# Substitutions in a minibinder against the bacterial ribonuclease P protein

The target was the protein component of bacterial ribonuclease P.

Target sequence: MRFITSTREFQSIYQNYTKFSGNLFIYLIENNSSEEEFAVGIVTSKKVGKAVRRNKIKRRVKSFFRENRAQISAKGKMIIIAKPAAADADWQEIKKELHDFLEKIKTK

Starting minibinder sequence: QDKKYTKEEIAEIFLKDMGDDEETRKEADSFLDKLLARFGESILAERYLGALMVMFVSDSPFLIEIALDYLKSLQ

This is the structural model for those sequences.
Amino acid sequence: MRFITSTREFQSIYQNYTKFSGNLFIYLIENNSSEEEFAVGIVTSKKVGKAVRRNKIKRRVKSFFRENRAQISAKGKMIIIAKPAAADADWQEIKKELHDFLEKIKTK
Amino acid sequence: QDKKYTKEEIAEIFLKDMGDDEETRKEADSFLDKLLARFGESILAERYLGALMVMFVSDSPFLIEIALDYLKSLQ
Repeated sequence: MRFITSTREFQSIYQNYTKFSGNLFIYLIENNSSEEEFAVGIVTSKKVGKAVRRNKIKRRVKSFFRENRAQISAKGKMIIIAKPAAADADWQEIKKELHDFLEKIKTK
Repeated sequence: QDKKYTKEEIAEIFLKDMGDDEETRKEADSFLDKLLARFGESILAERYLGALMVMFVSDSPFLIEIALDYLKSLQ
């Protein structure tokens, strides 16, 4: 499990992806990725509010993936976009949506 | 297949995901008008939707520039 920071990887996803929209997050999943590791880029909406609130969401999402990395069997690249609703959601709601999403994209 | 959209359809996608209030509507309309003036209606397609979404929502100049560069590369 790693976080995406490079221009090339973001653009690779834009070229060929499938979009899923959840209650708290939007997911852009690279189709036919050759990536053997789970890799995720995190985008926060400016509509969330001030930097403190945006940083809180980013930290919570990063913490979820770090804490659950041993249980992540998914592979490939994606972008996760935090919707404004994620800023006001309970930590348990955030974890449930992210967990359910990982189960949805699980590959054999 | 590269599904085509109207400007209004993309704006509604933004509002459904980001909140449907008057301020956000005005922002979406202004944003799309600016990009249409620069790139033309060809950007109103499924292949661009992710990049458009990131440009519309992001607080990061880095991420915005990456998405903008993607739009430029397909023109």

All structures and binding effects described here were computed, and none was measured in an experiment.

## The helical surface around target Phe10 and Tyr14

The L63Q variant was predicted to bind better than the starting design. In binder helix 4, Gln63 lay against target Phe10 and Val43 as leucine had, and binder Tyr70 gained a contact with target Gln11. Glutamine can pack through its methylene groups while offering a polar tip, which may have suited this site. The variant became the working design.

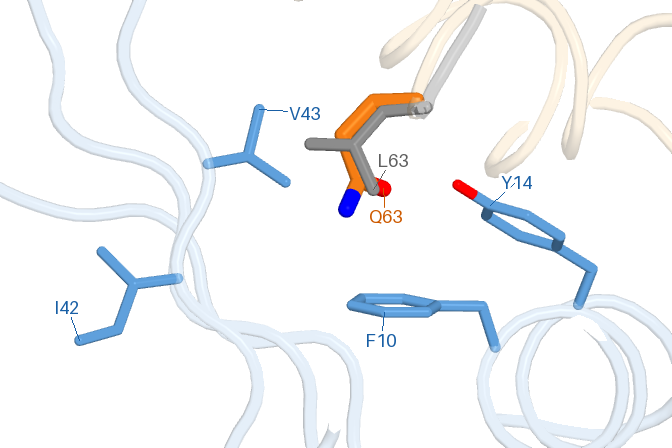
L63Q, with the old side chain in gray, the new one in orange, and target Phe10, Tyr14, Ile42 and Val43 in blue. In every panel, a dashed line is a polar contact in that particular model; the text counts only contacts that most of the models share.

M18D+V54F+Q63F was expected to be highly detrimental relative to the working design, and no reliable complex was obtained. Binder Met18 had rested against target Lys83 and Pro84, binder Val54 against target Tyr14, and binder Gln63 against target Phe10 and Val43. Crowding by the new rings or loss of the methionine packing could have been responsible, but these effects could not be separated.

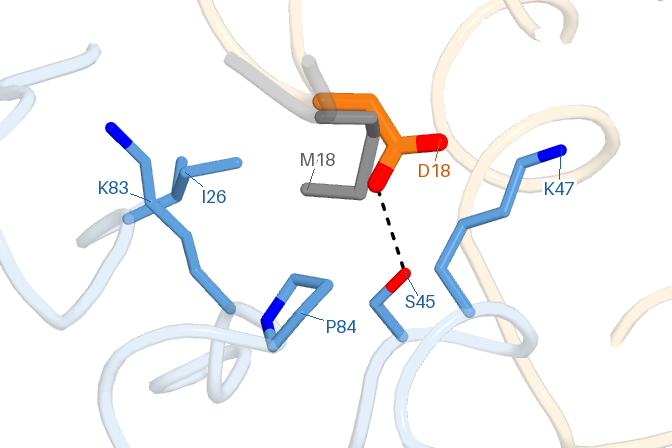
M18D, with target Ile26, Lys47, Lys83 and Pro84.

A67M was introduced next, and predicted binding declined steeply. Methionine in helix 4 still touched target Tyr14, which gained a hydrogen bond from binder Gln63. However, binder Ala51 lost contact with that tyrosine, and binder Asp59 lost its packing and backbone hydrogen bond with target Thr44. The longer side chain may have wedged the surfaces apart.

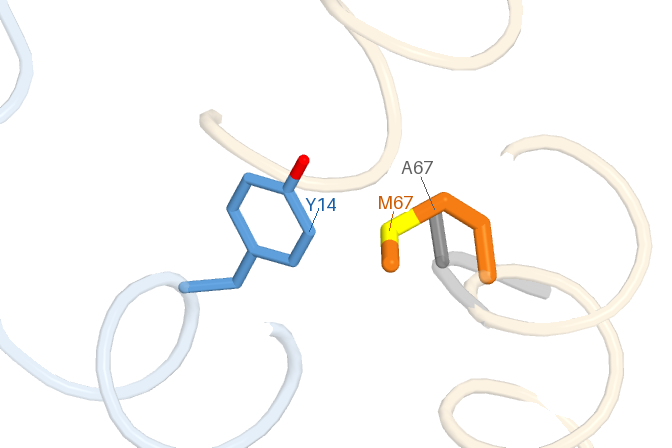
A67M beside target Tyr14.

For E46M+I66N, the computed result was much poorer binding, with no dependable placement on the target. Binder Glu46 had only grazed target Tyr17, whereas binder Ile66 had packed against target Thr7, Phe10 and Gln11 and made a backbone hydrogen bond to the last. Replacing that hydrophobic side chain with a small polar one was a plausible cause, though it was not tested alone.

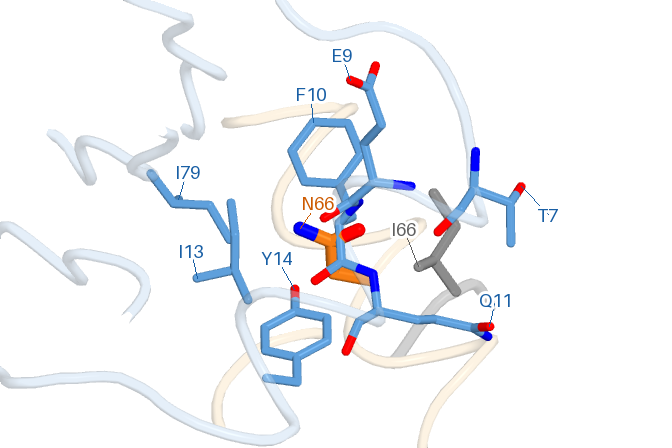
I66N overlaid on the earlier design's pose, with target Thr7, Phe10, Gln11 and Tyr14.

The I66Y variant was modelled as a far worse binder than the working design and likewise had no convincing bound arrangement. Here the loss belonged to binder position 66 alone. The space among target Thr7, Phe10 and Gln11 appeared to suit a compact, branched isoleucine better than a long aromatic side chain.

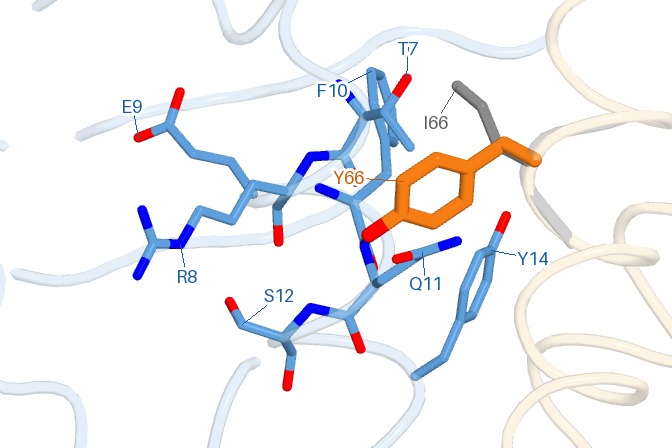
I66Y overlaid on the earlier design's pose, with target Thr7, Phe10, Gln11 and Tyr14.

G50M+F62E was predicted to be detrimental to binding. Gly50, in binder helix 3, had made a backbone hydrogen bond to target Tyr17, while methionine instead packed against target Tyr17, Lys19 and Leu28. Binder Phe62 had brushed target Thr5 and Thr7, and glutamate found no lasting partner. Binder Ala51 and Ala67 both lost target Tyr14, suggesting that the new packing came at the expense of a close fit nearby.

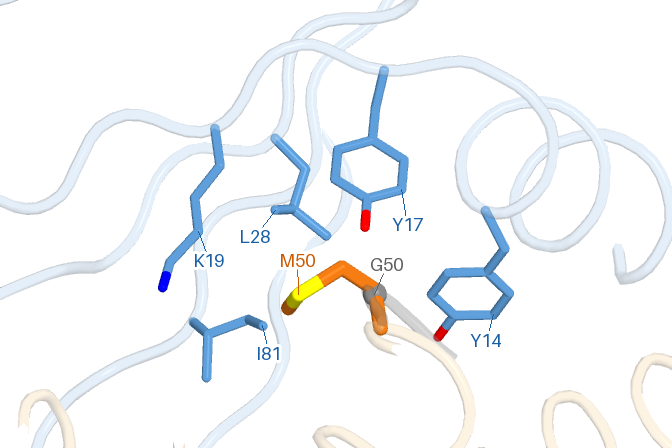
G50M, with target Tyr14, Tyr17, Lys19, Leu28 and Ile81.

When E27D+I66F+A67Y was introduced, predicted binding fell sharply and the binder could not be placed with confidence. The variant shortened Glu27 of helix 2, which had formed a salt bridge with target Lys47, and put rings where binder Ile66 and Ala67 had met the target helix. The result agreed with the earlier enlargements at those two positions without singling out either.

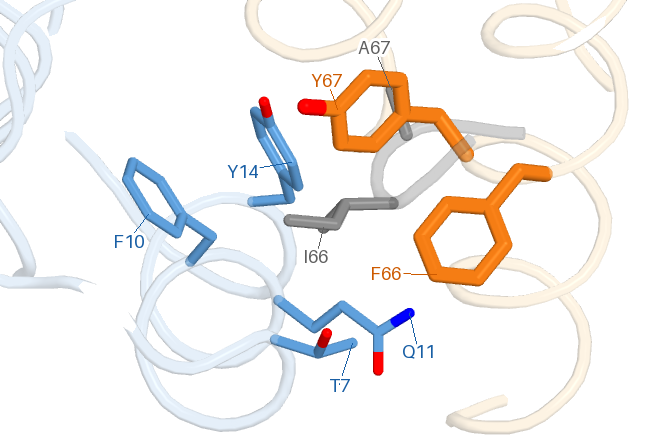
I66F+A67Y overlaid on the earlier design's pose, with target Thr7, Phe10, Gln11 and Tyr14.

## The target strands and the basic patch at Arg54

For M53I+V57A, the prediction was improved binding. In helix 3, Met53 had only skimmed target Lys19, Ile26 and Ile81, whereas Ile53 packed against that lysine. Binder Ala57 kept valine's main-chain hydrogen bond with target Lys46.

Binder Leu49 gained a backbone hydrogen bond to target Tyr17, and binder Asp59 gained a salt bridge with target Lys58 while losing a hydrogen bond to target Thr44. Binder Met18 also lost contact with target Lys83. Helix 3 may have settled more favorably, although neither substitution could be credited alone. Both were carried into the working design.

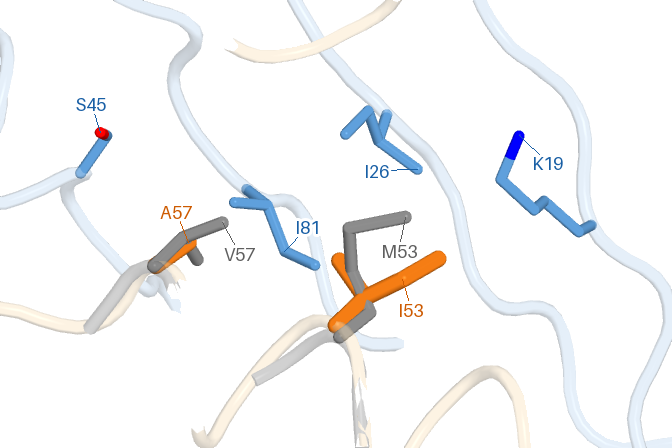
M53I+V57A, with target Lys19, Ile26, Ser45 and Ile81.

The V54I+F56Y variant was predicted to be a worse binder than this new working design. Binder Ile54 kept valine's contact with target Tyr14 and also reached target Ile81. Binder Tyr56 kept the backbone hydrogen bond to target Lys46 and added packing against target Lys47, while binder Gln63 regained a contact with target Phe10. These gains did not explain the decline.

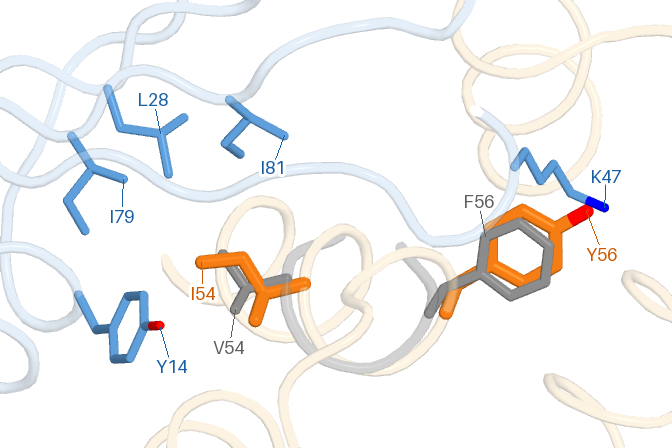
V54I+F56Y, with target Tyr14, Leu28, Lys47, Ile79 and Ile81.

D59N was expected to weaken binding relative to the working design. Asp59, in the loop between binder helices 3 and 4, had formed salt bridges with target Arg54 and Lys58, touched target Thr44 and Lys46, and shared a main-chain hydrogen bond with that threonine. Asparagine retained only the contact with target Lys46, and binder Gln63 lost a hydrogen bond to the backbone of target Ile42. Because asparagine is almost the same size as aspartate, the missing charge was the likely cause.

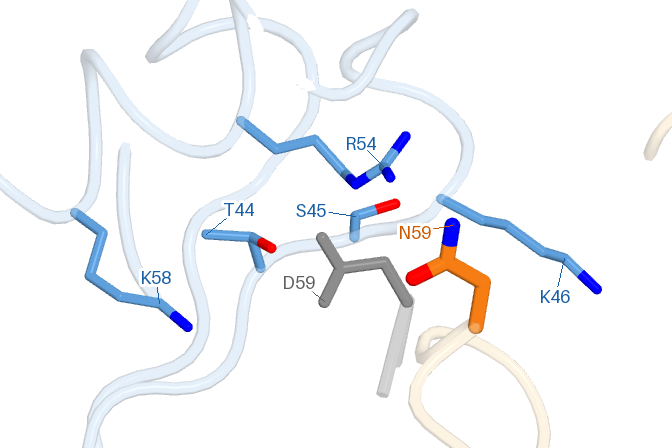
D59N, with target Thr44, Ser45, Lys46, Arg54 and Lys58.

D59W was then made at the same position, and the modelled outcome was a large decline. Tryptophan lay against target Lys46 and Arg54 but kept neither the salt bridges nor the bond with target Thr44. The hydrogen bonds from binder Leu49 to target Tyr17 and from binder Gln63 to target Ile42 also disappeared. Bulk probably compounded the loss of charge.

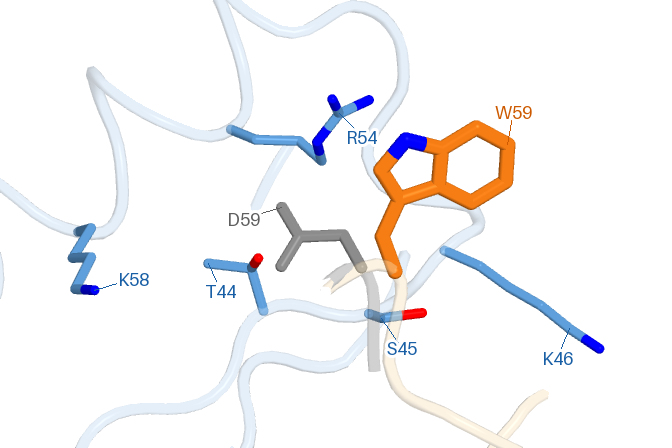
D59W, with target Thr44, Ser45, Lys46, Arg54 and Lys58.

## Binder helix 3 against target Tyr14 and Tyr17

For E46F+L49D+D69L, the computed result was much poorer binding, without a trustworthy complex. Binder Glu46 and Leu49 had both made backbone hydrogen bonds to target Tyr17, and Asp69 in helix 4 had scarcely reached target Gln11. These contacts offered little explanation, although swapping charged and hydrophobic residues may have disturbed the binder's own fold.

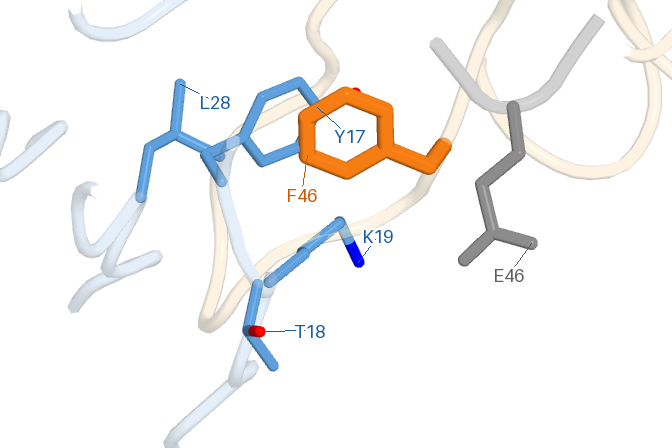
E46F overlaid on the earlier design's pose, with target Tyr17, Thr18, Lys19 and Leu28.

The I53P+A67L variant was predicted to bind far worse than the working design, and its position on the target was uncertain. Binder Ile53 had contacted target Lys19, and binder Ala67 had contacted target Tyr14. Proline lacks the amide hydrogen that a regular helix needs, and leucine added bulk where methionine had already been unfavorable, so either could have contributed.

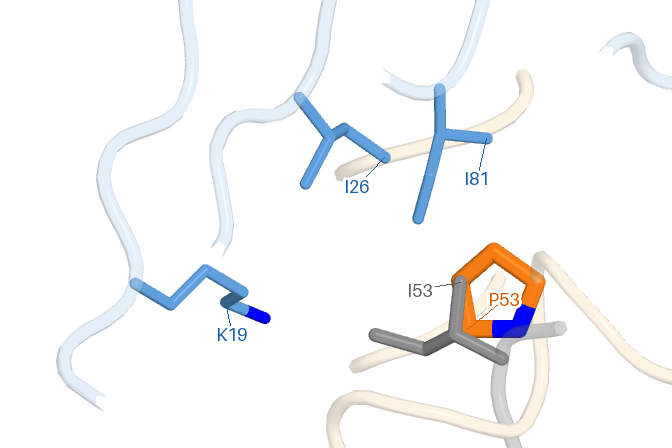
I53P, with target Lys19, Ile26 and Ile81.

V54R+A57Q was expected to be strongly detrimental and yielded no well-defined complex. Arginine put a long, charged side chain where binder Val54 had met the ring of target Tyr14. Glutamine enlarged binder position 57, where the main chain had bonded to that of target Lys46. Either change might have prevented close approach.

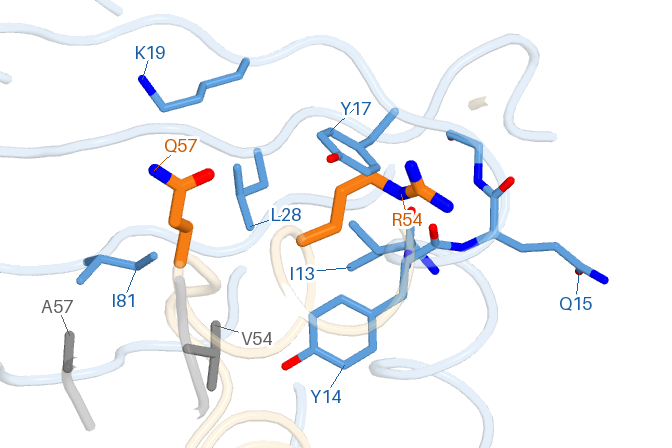
V54R+A57Q overlaid on the earlier design's pose, with target Tyr14, Tyr17, Lys19, Leu28 and Ile81.

The single substitution L49A was made in helix 3, and predicted binding declined. Alanine preserved the backbone hydrogen bond to target Tyr17, so the contacts did not account for the result. Leucine may have helped to support the helix within the binder.

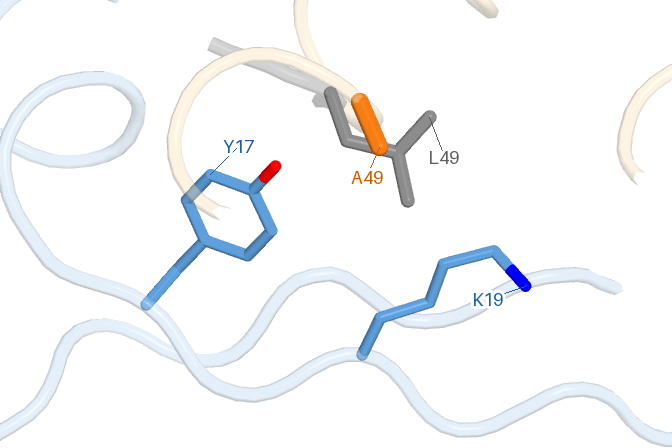
L49A, with target Tyr17 and Lys19.

For A51L+Y70M, the prediction was much poorer binding. Binder Leu51 still touched target Tyr14, and Met70 in helix 4 kept tyrosine's packing against target Gln11, Tyr14 and Gln15. Binder Phe62 gained contacts with target Thr7 and Phe10, as did binder Ile66 with target Tyr14. However, binder Glu46, Gln63 and Ile66 lost their hydrogen bonds to target Tyr17, Ile42 and Gln11, respectively. The pattern suggested a shift of the helices for which the added packing did not compensate.

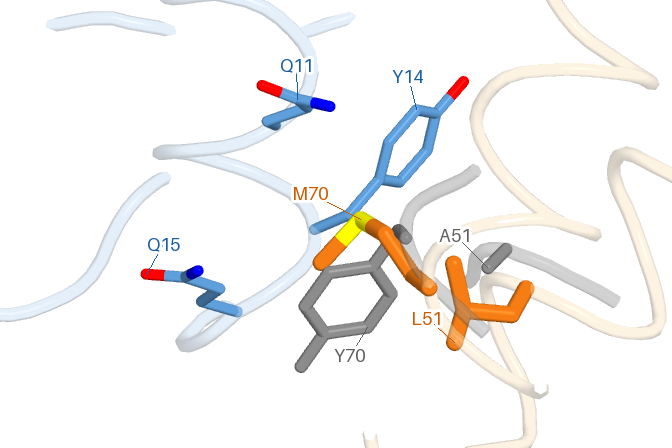
A51L+Y70M, with target Gln11, Tyr14 and Gln15.

## Binder helix 1 against target Lys19 and Lys83

The D17E+A45S+E65Q variant was modelled as a far better binder than the working design. Like aspartate, binder Glu17 formed salt bridges with target Lys19 and Lys83, hydrogen-bonded to target Ser21 and touched target Ile26, but it also packed against target Lys83. Binder Val54 and Gln63 gained contacts with target Ile81 and Phe10, respectively.

Binder positions 45, in a loop, and 65, in helix 4, had no persistent target contact before or after. Glutamate's longer reach was therefore a plausible explanation, although indirect effects of the other substitutions could not be excluded. All three entered the working design.

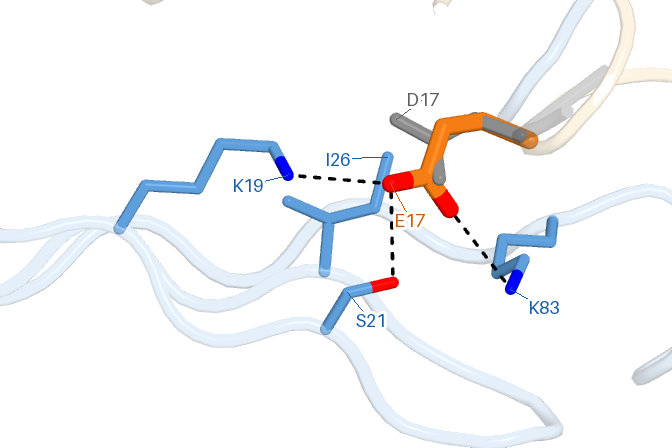
D17E, with target Lys19, Ser21, Ile26 and Lys83.

E17H+Q63H+I66L was predicted to be highly detrimental relative to that design, and no credible binding mode emerged. It removed the acid that had paired with target Lys19 and Lys83, replaced the glutamine bonded to the backbone of target Ile42, and altered the branching of the side chain facing target Thr7, Phe10 and Gln11. The share of each remained unknown.

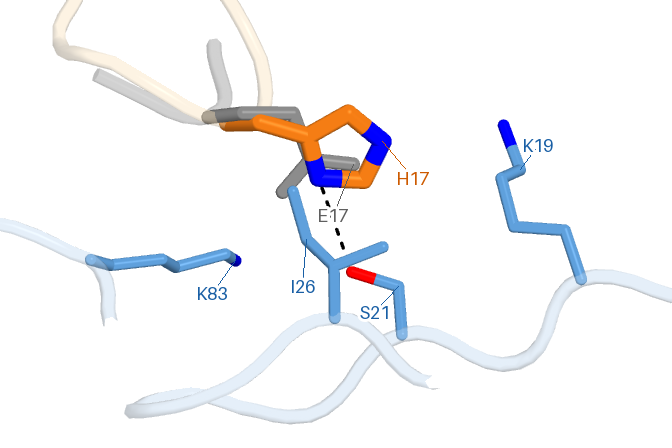
E17H, with target Lys19, Ser21, Ile26 and Lys83.

When E17N+F56L was introduced, computed binding declined greatly. Binder Asn17 hydrogen-bonded to target Ser21 and Lys83 and kept its packing, but the salt bridges were gone. Binder Leu56 retained the backbone hydrogen bond to target Lys46. Binder Met18, Gln63 and Tyr70 lost contact with target Pro84, Phe10 and Gln11, respectively. Loss of charge was a reasonable explanation, though removal of the phenylalanine ring may also have mattered.

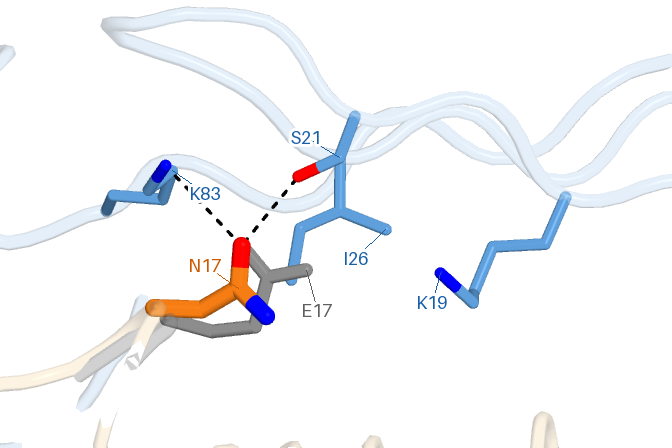
E17N, with target Lys19, Ser21, Ile26 and Lys83.

## The interface as a whole

The best design carried D17E+A45S+M53I+V57A+L63Q+E65Q. It was predicted to bind far better than the starting design, and its interface was modelled with confidence.

Final sequence: QDKKYTKEEIAEIFLKEMGDDEETRKEADSFLDKLLARFGESILSERYLGALIVMFASDSPFQIQIALDYLKSLQ

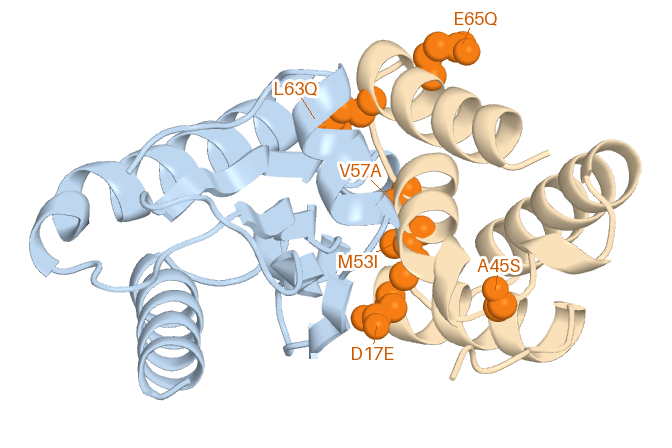
The final complex, with the target in pale blue, the binder in pale orange, and side chains that differ from the start as orange spheres.

The predictions favored acidic side chains opposite the target's basic residues. The clearest case was binder Asp59, paired with target Arg54 and Lys58, where even asparagine was unfavorable. Binder Glu17, between target Lys19 and Lys83, followed the same pattern, although it was changed only in combination. Binder Glu27 and Thr24 engaged target Lys47, but their separate contributions were not established.

Along the target helix, the predictions favored close packing with little spare room. Binder Ile66 fitted against target Thr7, Phe10 and Gln11, while the small binder residues Ala51, Val54 and Ala67 joined Tyr70 around target Tyr14. Glutamine was preferred to leucine at binder position 63, where it combined packing against target Phe10 and Val43 with a hydrogen bond to the backbone of target Ile42. Helix 3 held target Tyr17 through the backbone of Glu46, Leu49 and Gly50, held target Lys46 through that of Phe56 and Ala57, and placed Ile53 against target Lys19.

Single substitutions argued against neutralizing binder Asp59, enlarging Ala67, replacing Ile66 with tyrosine or trimming Leu49. Combined substitutions argued less directly against removing the charge at binder position 17, adding bulk at positions 50, 51 and 54, or placing proline in helix 3. Additional contacts did not by themselves improve predicted binding, which generally fared best when the salt bridges, backbone hydrogen bonds and snug fit around target Tyr14 were preserved together.